Side-chain swaps in a minibinder against a Microbacteriaceae tail assembly chaperone

Target, the tail assembly chaperone: MATRATKPAPAFTDADFDNWTEDDEDKAIAALAPDVKHIIVEKKFVGRFEDGVIVQLPLNITLDDLDALSESTENPVEQVKSMLRTIGGEDAVREFSAHNFTETLAMTTRFFDVFQRVAGAKLPES

Starting binder: LLLAILIYYLAALVKIKKSGEITEEEIFERIEEFRKQGGLSDSIAEFLKEFAKNGMGKEELYDKLKNFSEKEQKNIQKFLKKIRKYVKELNQ

Here is the predicted structure of the unmutated complex.
């Protein structure tokens, strides 16, 4: 065995499970929160993953294009992949897909929140 | 995505009503027709009629749309697609 750079994982005891509190869980979950960020540049959502990878998603899609996308898939991650492809091709889809689920879900959620707000800006004031 | 699509369709509906491409009465007839086919519940039909007649503030609109189930939202989308197609065919 050539790997001596890592600590051995501690064995788990019954006390580890029996003494686990809601506060312990809340703190552990918060520490796992993905650190993804976004900006809006012209008509694009520009997302950054924790590793610095940048993805771009369009915000200026026609209603006809949205209908076609909606008919092709109901899966929101697949919807995002299709939109990624329009700007960055299969390379963008591959880079997005290489990130863990929590990061891709967070990015997807951020995009749809922004997209919904853009759609709302088209509503008349009344 | 579905919520955003609904908002986009509702904005388009207001635009085509203001332009005169479709009347309020025609919108009400389309709503009732789709409701009778089992595509809309009474509450969704009332929501769509109120929106078409008086409009609705953004916050109220978001709140009402979010409170519909995913299936109900899909049914609203189906209706809005039909009415948009109907208007497009009238103006060809």

The structures and binding effects described here, however plausible, were all predicted rather than measured.

1. The first variant put L3I+A11K+M56Q+Y62E into the starting binder, which served as the template (the best design so far). Binder L3 and Y62 had grazed target Q116, A11 lay by target K122 and L123, and M56 by target S126. It was expected to be a much weaker binder. No reliable pose emerged. Lysine beside target K122 may have been repelled, though any of the swaps could have contributed.

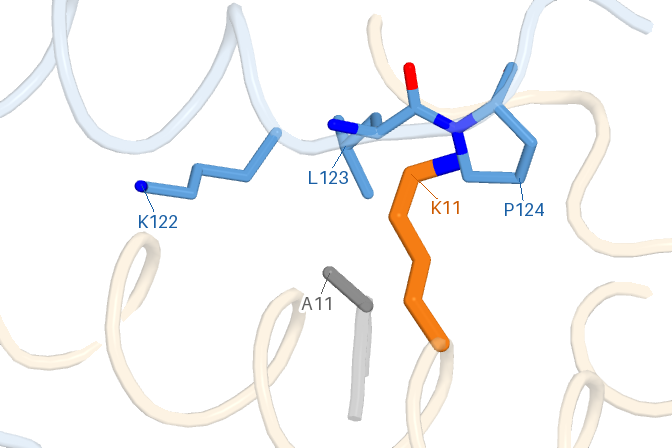
A11K laid onto the template's pose near target K122, L123 and P124, with the old side chain gray, the new one orange and target residues blue. Throughout, dashed lines are the polar contacts of just the one model drawn; the text follows the consensus of the predictions, so the two can differ.

2. A11E+Q77M revisited the alanine near target K122 and replaced a helix 5 glutamine that hydrogen-bonded to target S70. The variant ranked far worse and could not be placed with confidence. Perhaps position 11 tolerated neither charge, but methionine also could not reproduce the glutamine's bond.

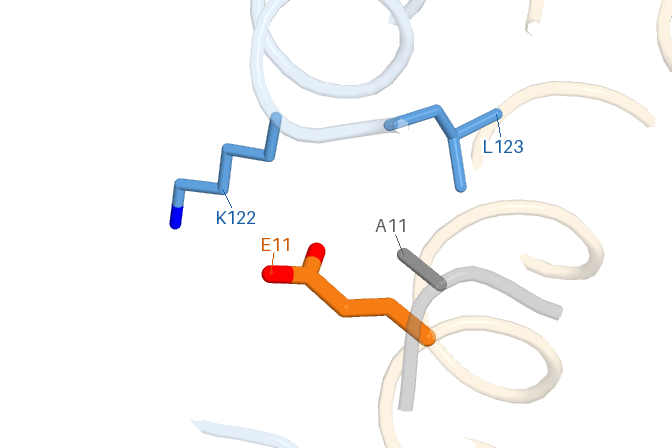
A11E near target K122 and L123.

3. In L1E+I7V, the binder's N-terminal leucine had rested on target F112, and its helix 1 isoleucine on target A119. The swaps were predicted to weaken binding. The pose was uncertain, but both plausibly reduced nonpolar contact.

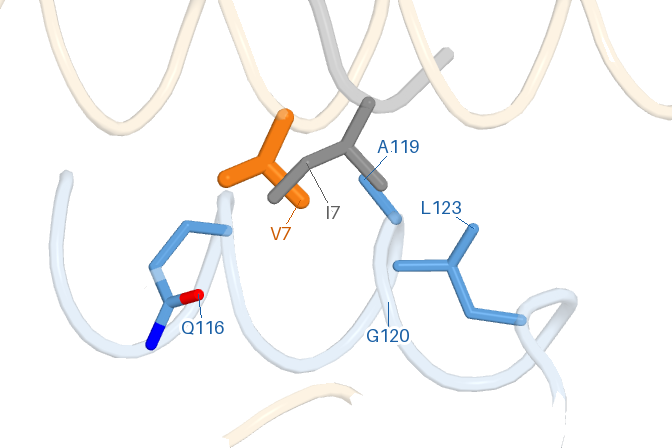
I7V beside target Q116, A119, G120 and L123.

4. L1I+L61K changed the leucines lying against target F112 and, from helix 4, target L123. This ranked worse, with no dependable pose. A charge against L123 or a branched side chain at the terminus might have fitted poorly.

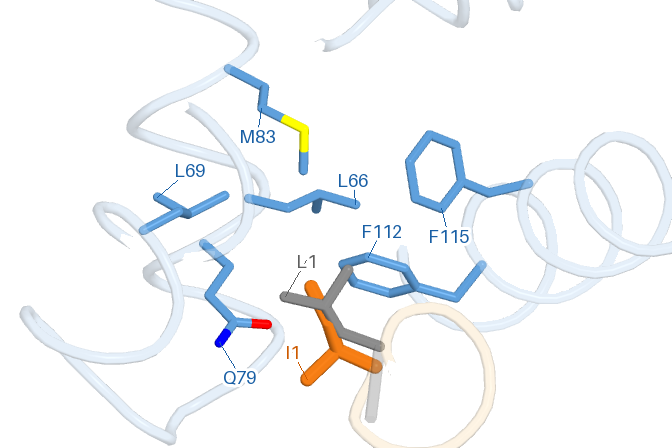
L1I with target L66, L69, Q79, F112 and F115.

5. Next came I5Q+Y9F+K58Y+L61Y. Binder I5 had brushed target L66, while Y9 lay on target L63 and D67 and hydrogen-bonded to the latter. K58 bonded to the target's G120 backbone and, like L61, touched target L123. The combination was predicted to be very harmful. No pose was trustworthy, leaving the cause open, although phenylalanine lacked the hydroxyl for the D67 bond.

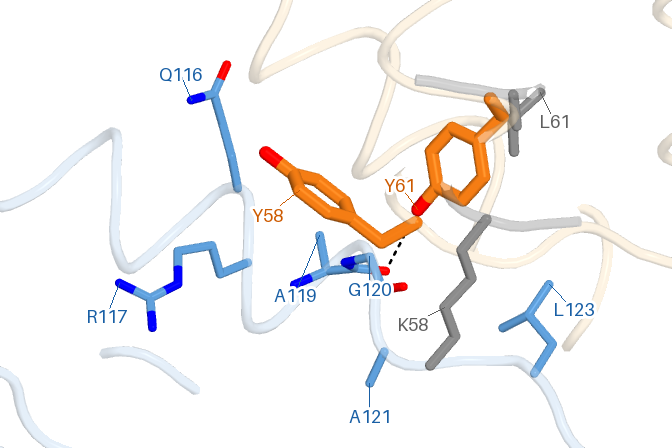
K58Y+L61Y near target Q116, R117, G120 and L123.

6. L1A+L3I+I7F+V14H altered the start of the binder, where the old residues had met target F112, Q116, A119 and P124, respectively. The modelled interface improved, and this became the template. A1 touched target P76 as well as F112, and F7 spread over target Q116, G120 and L123. I3 and H14 kept their predecessors' contacts. The broad ring was a plausible contributor, though no swap was isolated.

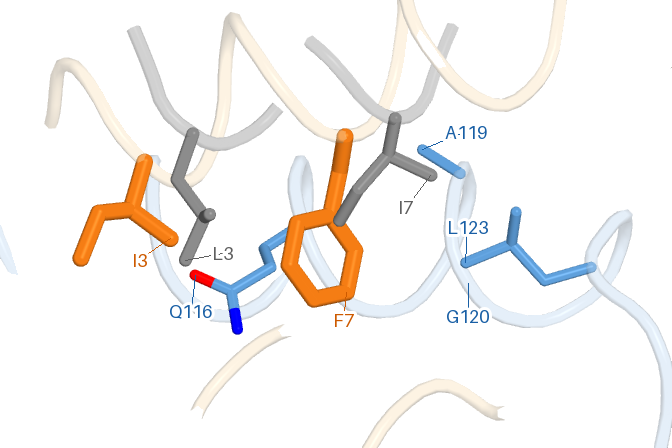
I7F+L3I against target Q116, A119, G120 and L123.

7. A4T+M56W enlarged a helix 1 alanine sitting on target F112 and Q116, and a loop methionine skimming target L123 and P124. The variant ranked far worse. Yet T4 added contact with target F115 and a hydrogen bond to Q116, while W56 stayed peripheral. The contacts did not explain the loss.

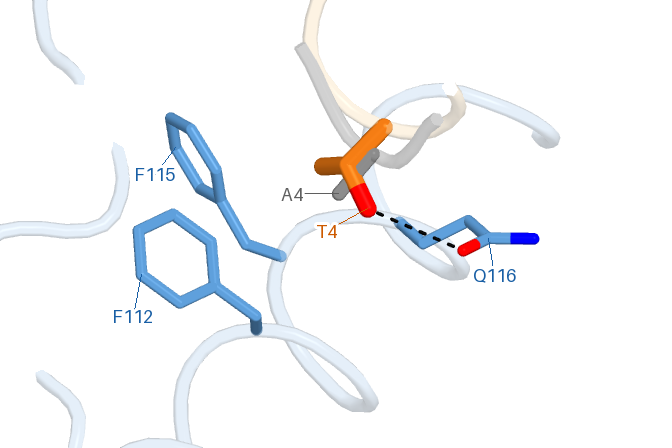
A4T beside target F112, F115 and Q116.

8. Before A1Y+Y9E, binder A1 had touched target P76 and F112, and Y9 had covered target L63 and L66 while bonding to D67. A much weaker binder was expected from the pair. No convincing pose formed. Glutamate probably suited this site badly, removing a ring from the leucines and setting a negative charge beside D67.

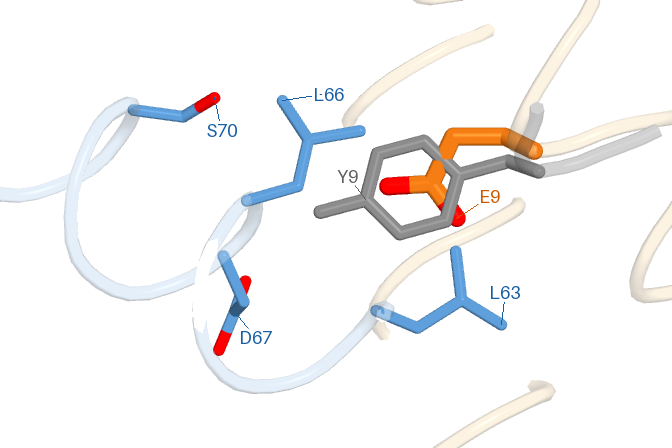
Y9E facing target L63, L66, D67 and S70.

9. I5F+K58Y replaced an isoleucine packed against target L66 and a lysine that now only skirted target G120, L123 and P124. These swaps were predicted to strengthen binding greatly, and both entered the template. F5 reached target L66, S70, Q79, F112 and F115, apparently filling a largely hydrophobic pocket. Y58 lay along target Q116, R117 and G120 and hydrogen-bonded to Q116. K58Y had also been in variant 5, so that result may have reflected its companions or the older template.

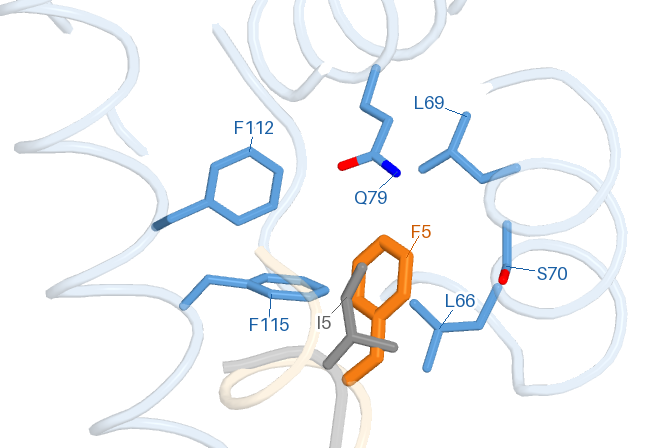
I5F among target L66, L69, S70, Q79, F112 and F115.

10. With F7N+L61W, the binder exchanged its ring on target Q116, G120 and L123 and its leucine on target L123. The modelled interface deteriorated sharply. N7 hydrogen-bonded to Q116's side chain and backbone and touched target A119, but left G120 and L123, and W61 found no new partner. Polar bonds were probably a poor substitute for the ring's coverage.

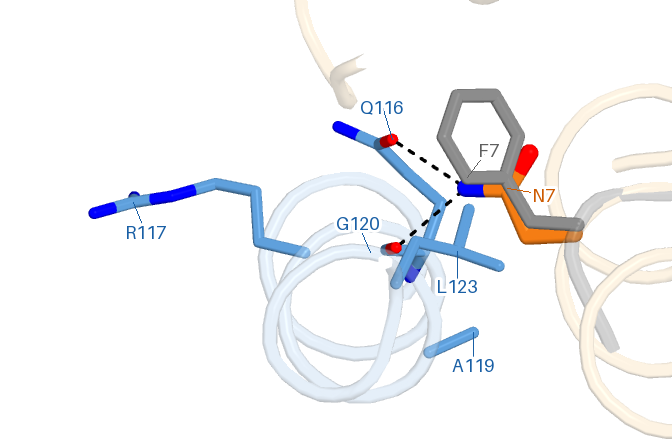
F7N near target Q116, A119, G120 and L123.

11. A1W+Y8L involved the alanine on target F112 and a helix 1 tyrosine that lay against target L66, F115 and A119 and bonded to the target backbone at L59 and F115. It ranked far worse. W1 also reached target P76, L105 and T109, while L8 kept the packing without the bonds. Binder helix 5 lost polar links to target S70 and E71, so the bulky tryptophan may have shifted the fit.

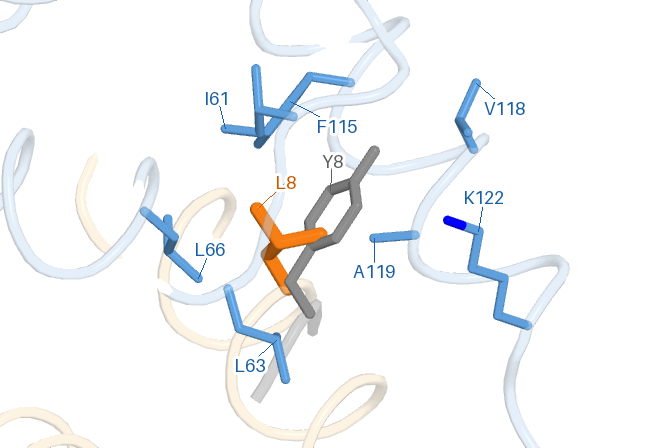
Y8L near target L66, F115 and A119.

12. A4G+R84Y changed the alanine on target Q116 and a helix 5 arginine that touched target L63 and formed a salt bridge with D67. The pair was predicted to weaken binding severely. G4 barely reached the target, and Y84 kept L63 but lost the bridge. Both losses could have mattered, and glycine also tends to destabilize helices.

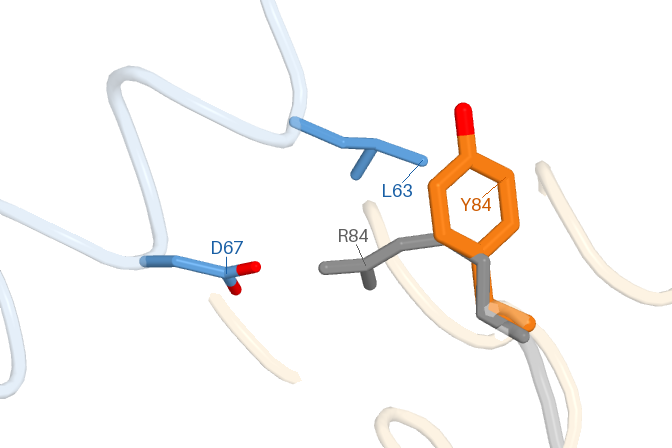
R84Y beside target L63 and D67.

13. In F7S+G57Y, binder F7 had spanned target Q116, G120 and L123, and loop residue G57 had hovered by target P124 and S126. This was expected to be a far weaker binder. S7 only grazed Q116 and A119. Y57 settled on target P124 and E125, which apparently could not offset the missing ring.

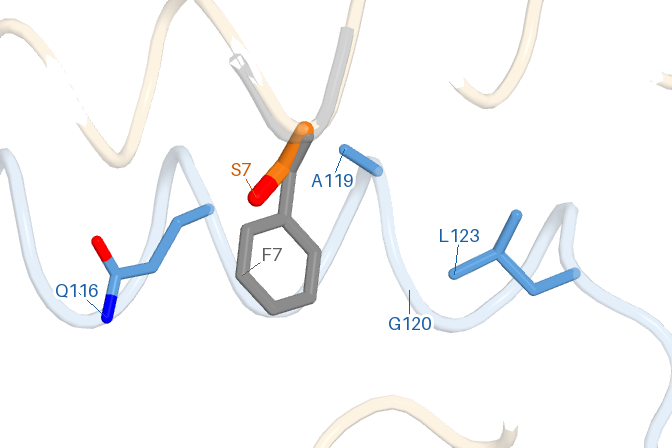
F7S near target Q116, A119, G120 and L123.

14. A1D+A11M swapped the alanine on target F112 and the one loosely facing target A119, K122 and L123. Together they were predicted to be harmless, but no better, so the template stayed. D1 kept F112 and bonded through its backbone to target Q79. M11 packed against A119 and K122, while binder L61 lost target L123. Gains and losses may have cancelled.

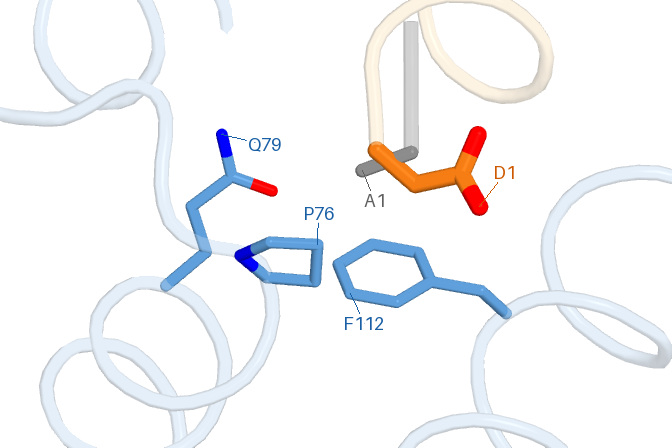
D1, introduced by A1D, beside target P76, Q79 and F112.

15. A1I+R84H again changed the residue on target F112, along with the arginine on target L63 and D67. The modelled interface deteriorated. I1 scarcely met F112, H84 kept L63 without the salt bridge, and binder F5 slipped off target F115. As in variant 12, losing the positive charge was a likely cost.

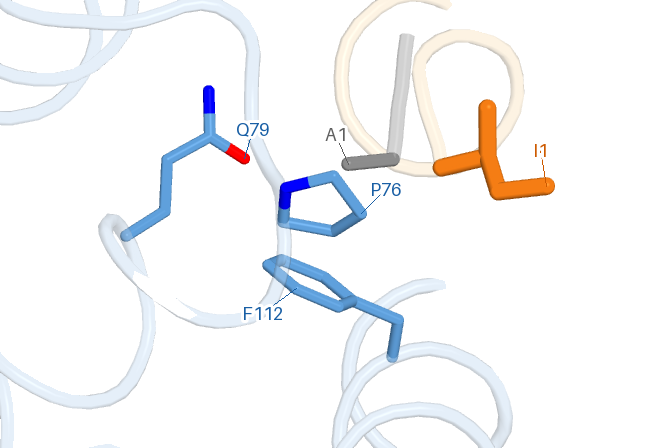
A1I near target P76, Q79 and F112.

16. F7Y+Y8N altered neighbouring binder rings, one on target Q116, G120 and L123, the other on target L66, F115 and A119 with bonds to the target backbone. The variant ranked about the same and was not adopted. Both new residues kept the packing, though N8 dropped the bonds. This suggested that those bonds were dispensable and that either ring served at position 7.

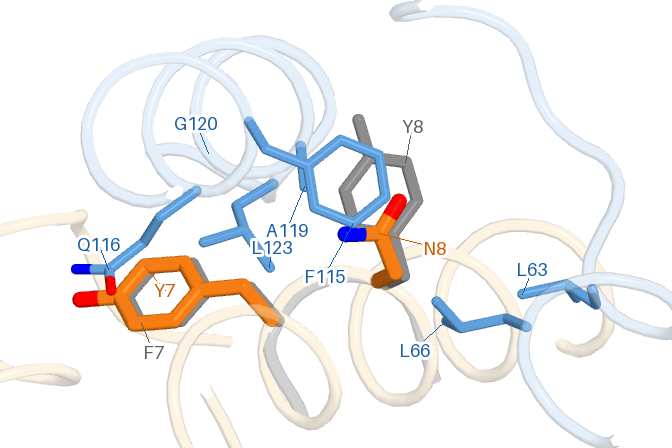
Y8N+F7Y against target L66, F115, Q116, A119, G120 and L123.

17. Y8H+I83L replaced the same tyrosine on target L66, F115 and A119, plus a helix 5 isoleucine with no lasting target contact. The pair was predicted to be helpful and was kept. H8 retained the packing and the bond to F115's backbone, and binder A11 settled onto target A119, although F7 lost target G120. The compact polar ring may have fitted better, but an indirect effect of L83 could not be excluded.

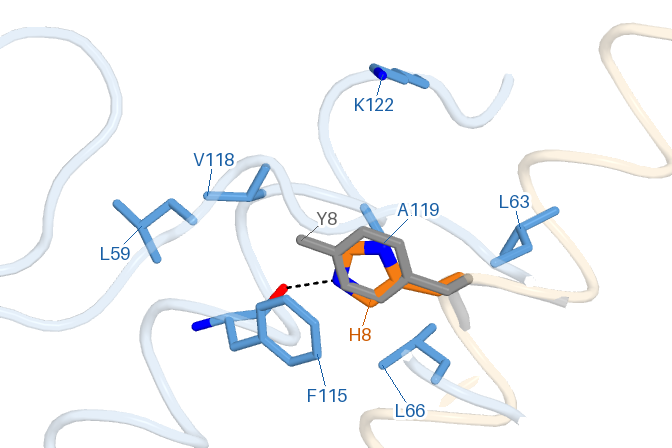
Y8H among target L59, L66, F115 and A119.

Variant 17 was the best overall, carrying L1A+L3I+I5F+I7F+Y8H+V14H+K58Y+I83L. It had a confidently modelled interface and was expected to be a much stronger binder than the starting design.

Final binder: ALIAFLFHYLAALHKIKKSGEITEEEIFERIEEFRKQGGLSDSIAEFLKEFAKNGMGYEELYDKLKNFSEKEQKNIQKFLKKLRKYVKELNQ

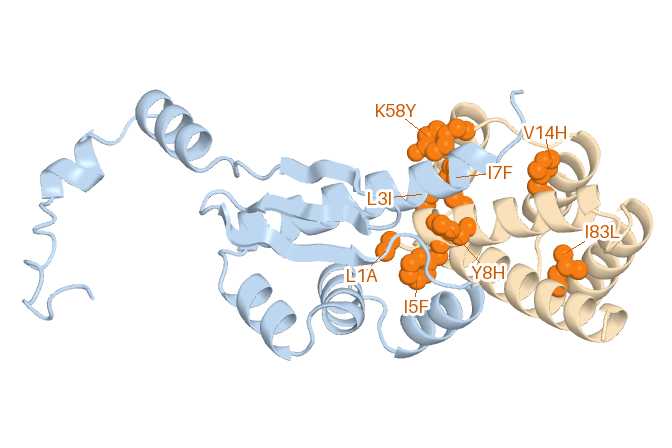
The final complex, with the target pale blue, the binder pale orange and side chains that differ from the start as orange spheres.

For this target, the predictions favored an interface built on binder helix 1. It had phenylalanine at position 5, in the pocket around target L66, L69, F112 and F115, and an aromatic ring at 7, over target Q116 and L123. Histidine suited position 8, by the target's F115 backbone, and tyrosine suited 9, covering target L63 and L66 while bonding to D67. From helix 4, Y58 engaged target Q116 and L61 met target L123. On helix 5, binder K74, K81, R84 and K88 complemented the target's acidic D64, D67, E71 and E74, and Q77 bonded to target S70.

The predictions also favored small residues at binder position 1 and alanine at 4. They went against designs with bulky rings at 1, small polar residues at 7, a charge at 11, or replacements for Y9, L61 or R84. Since swaps always came in groups, each preference remained an inference.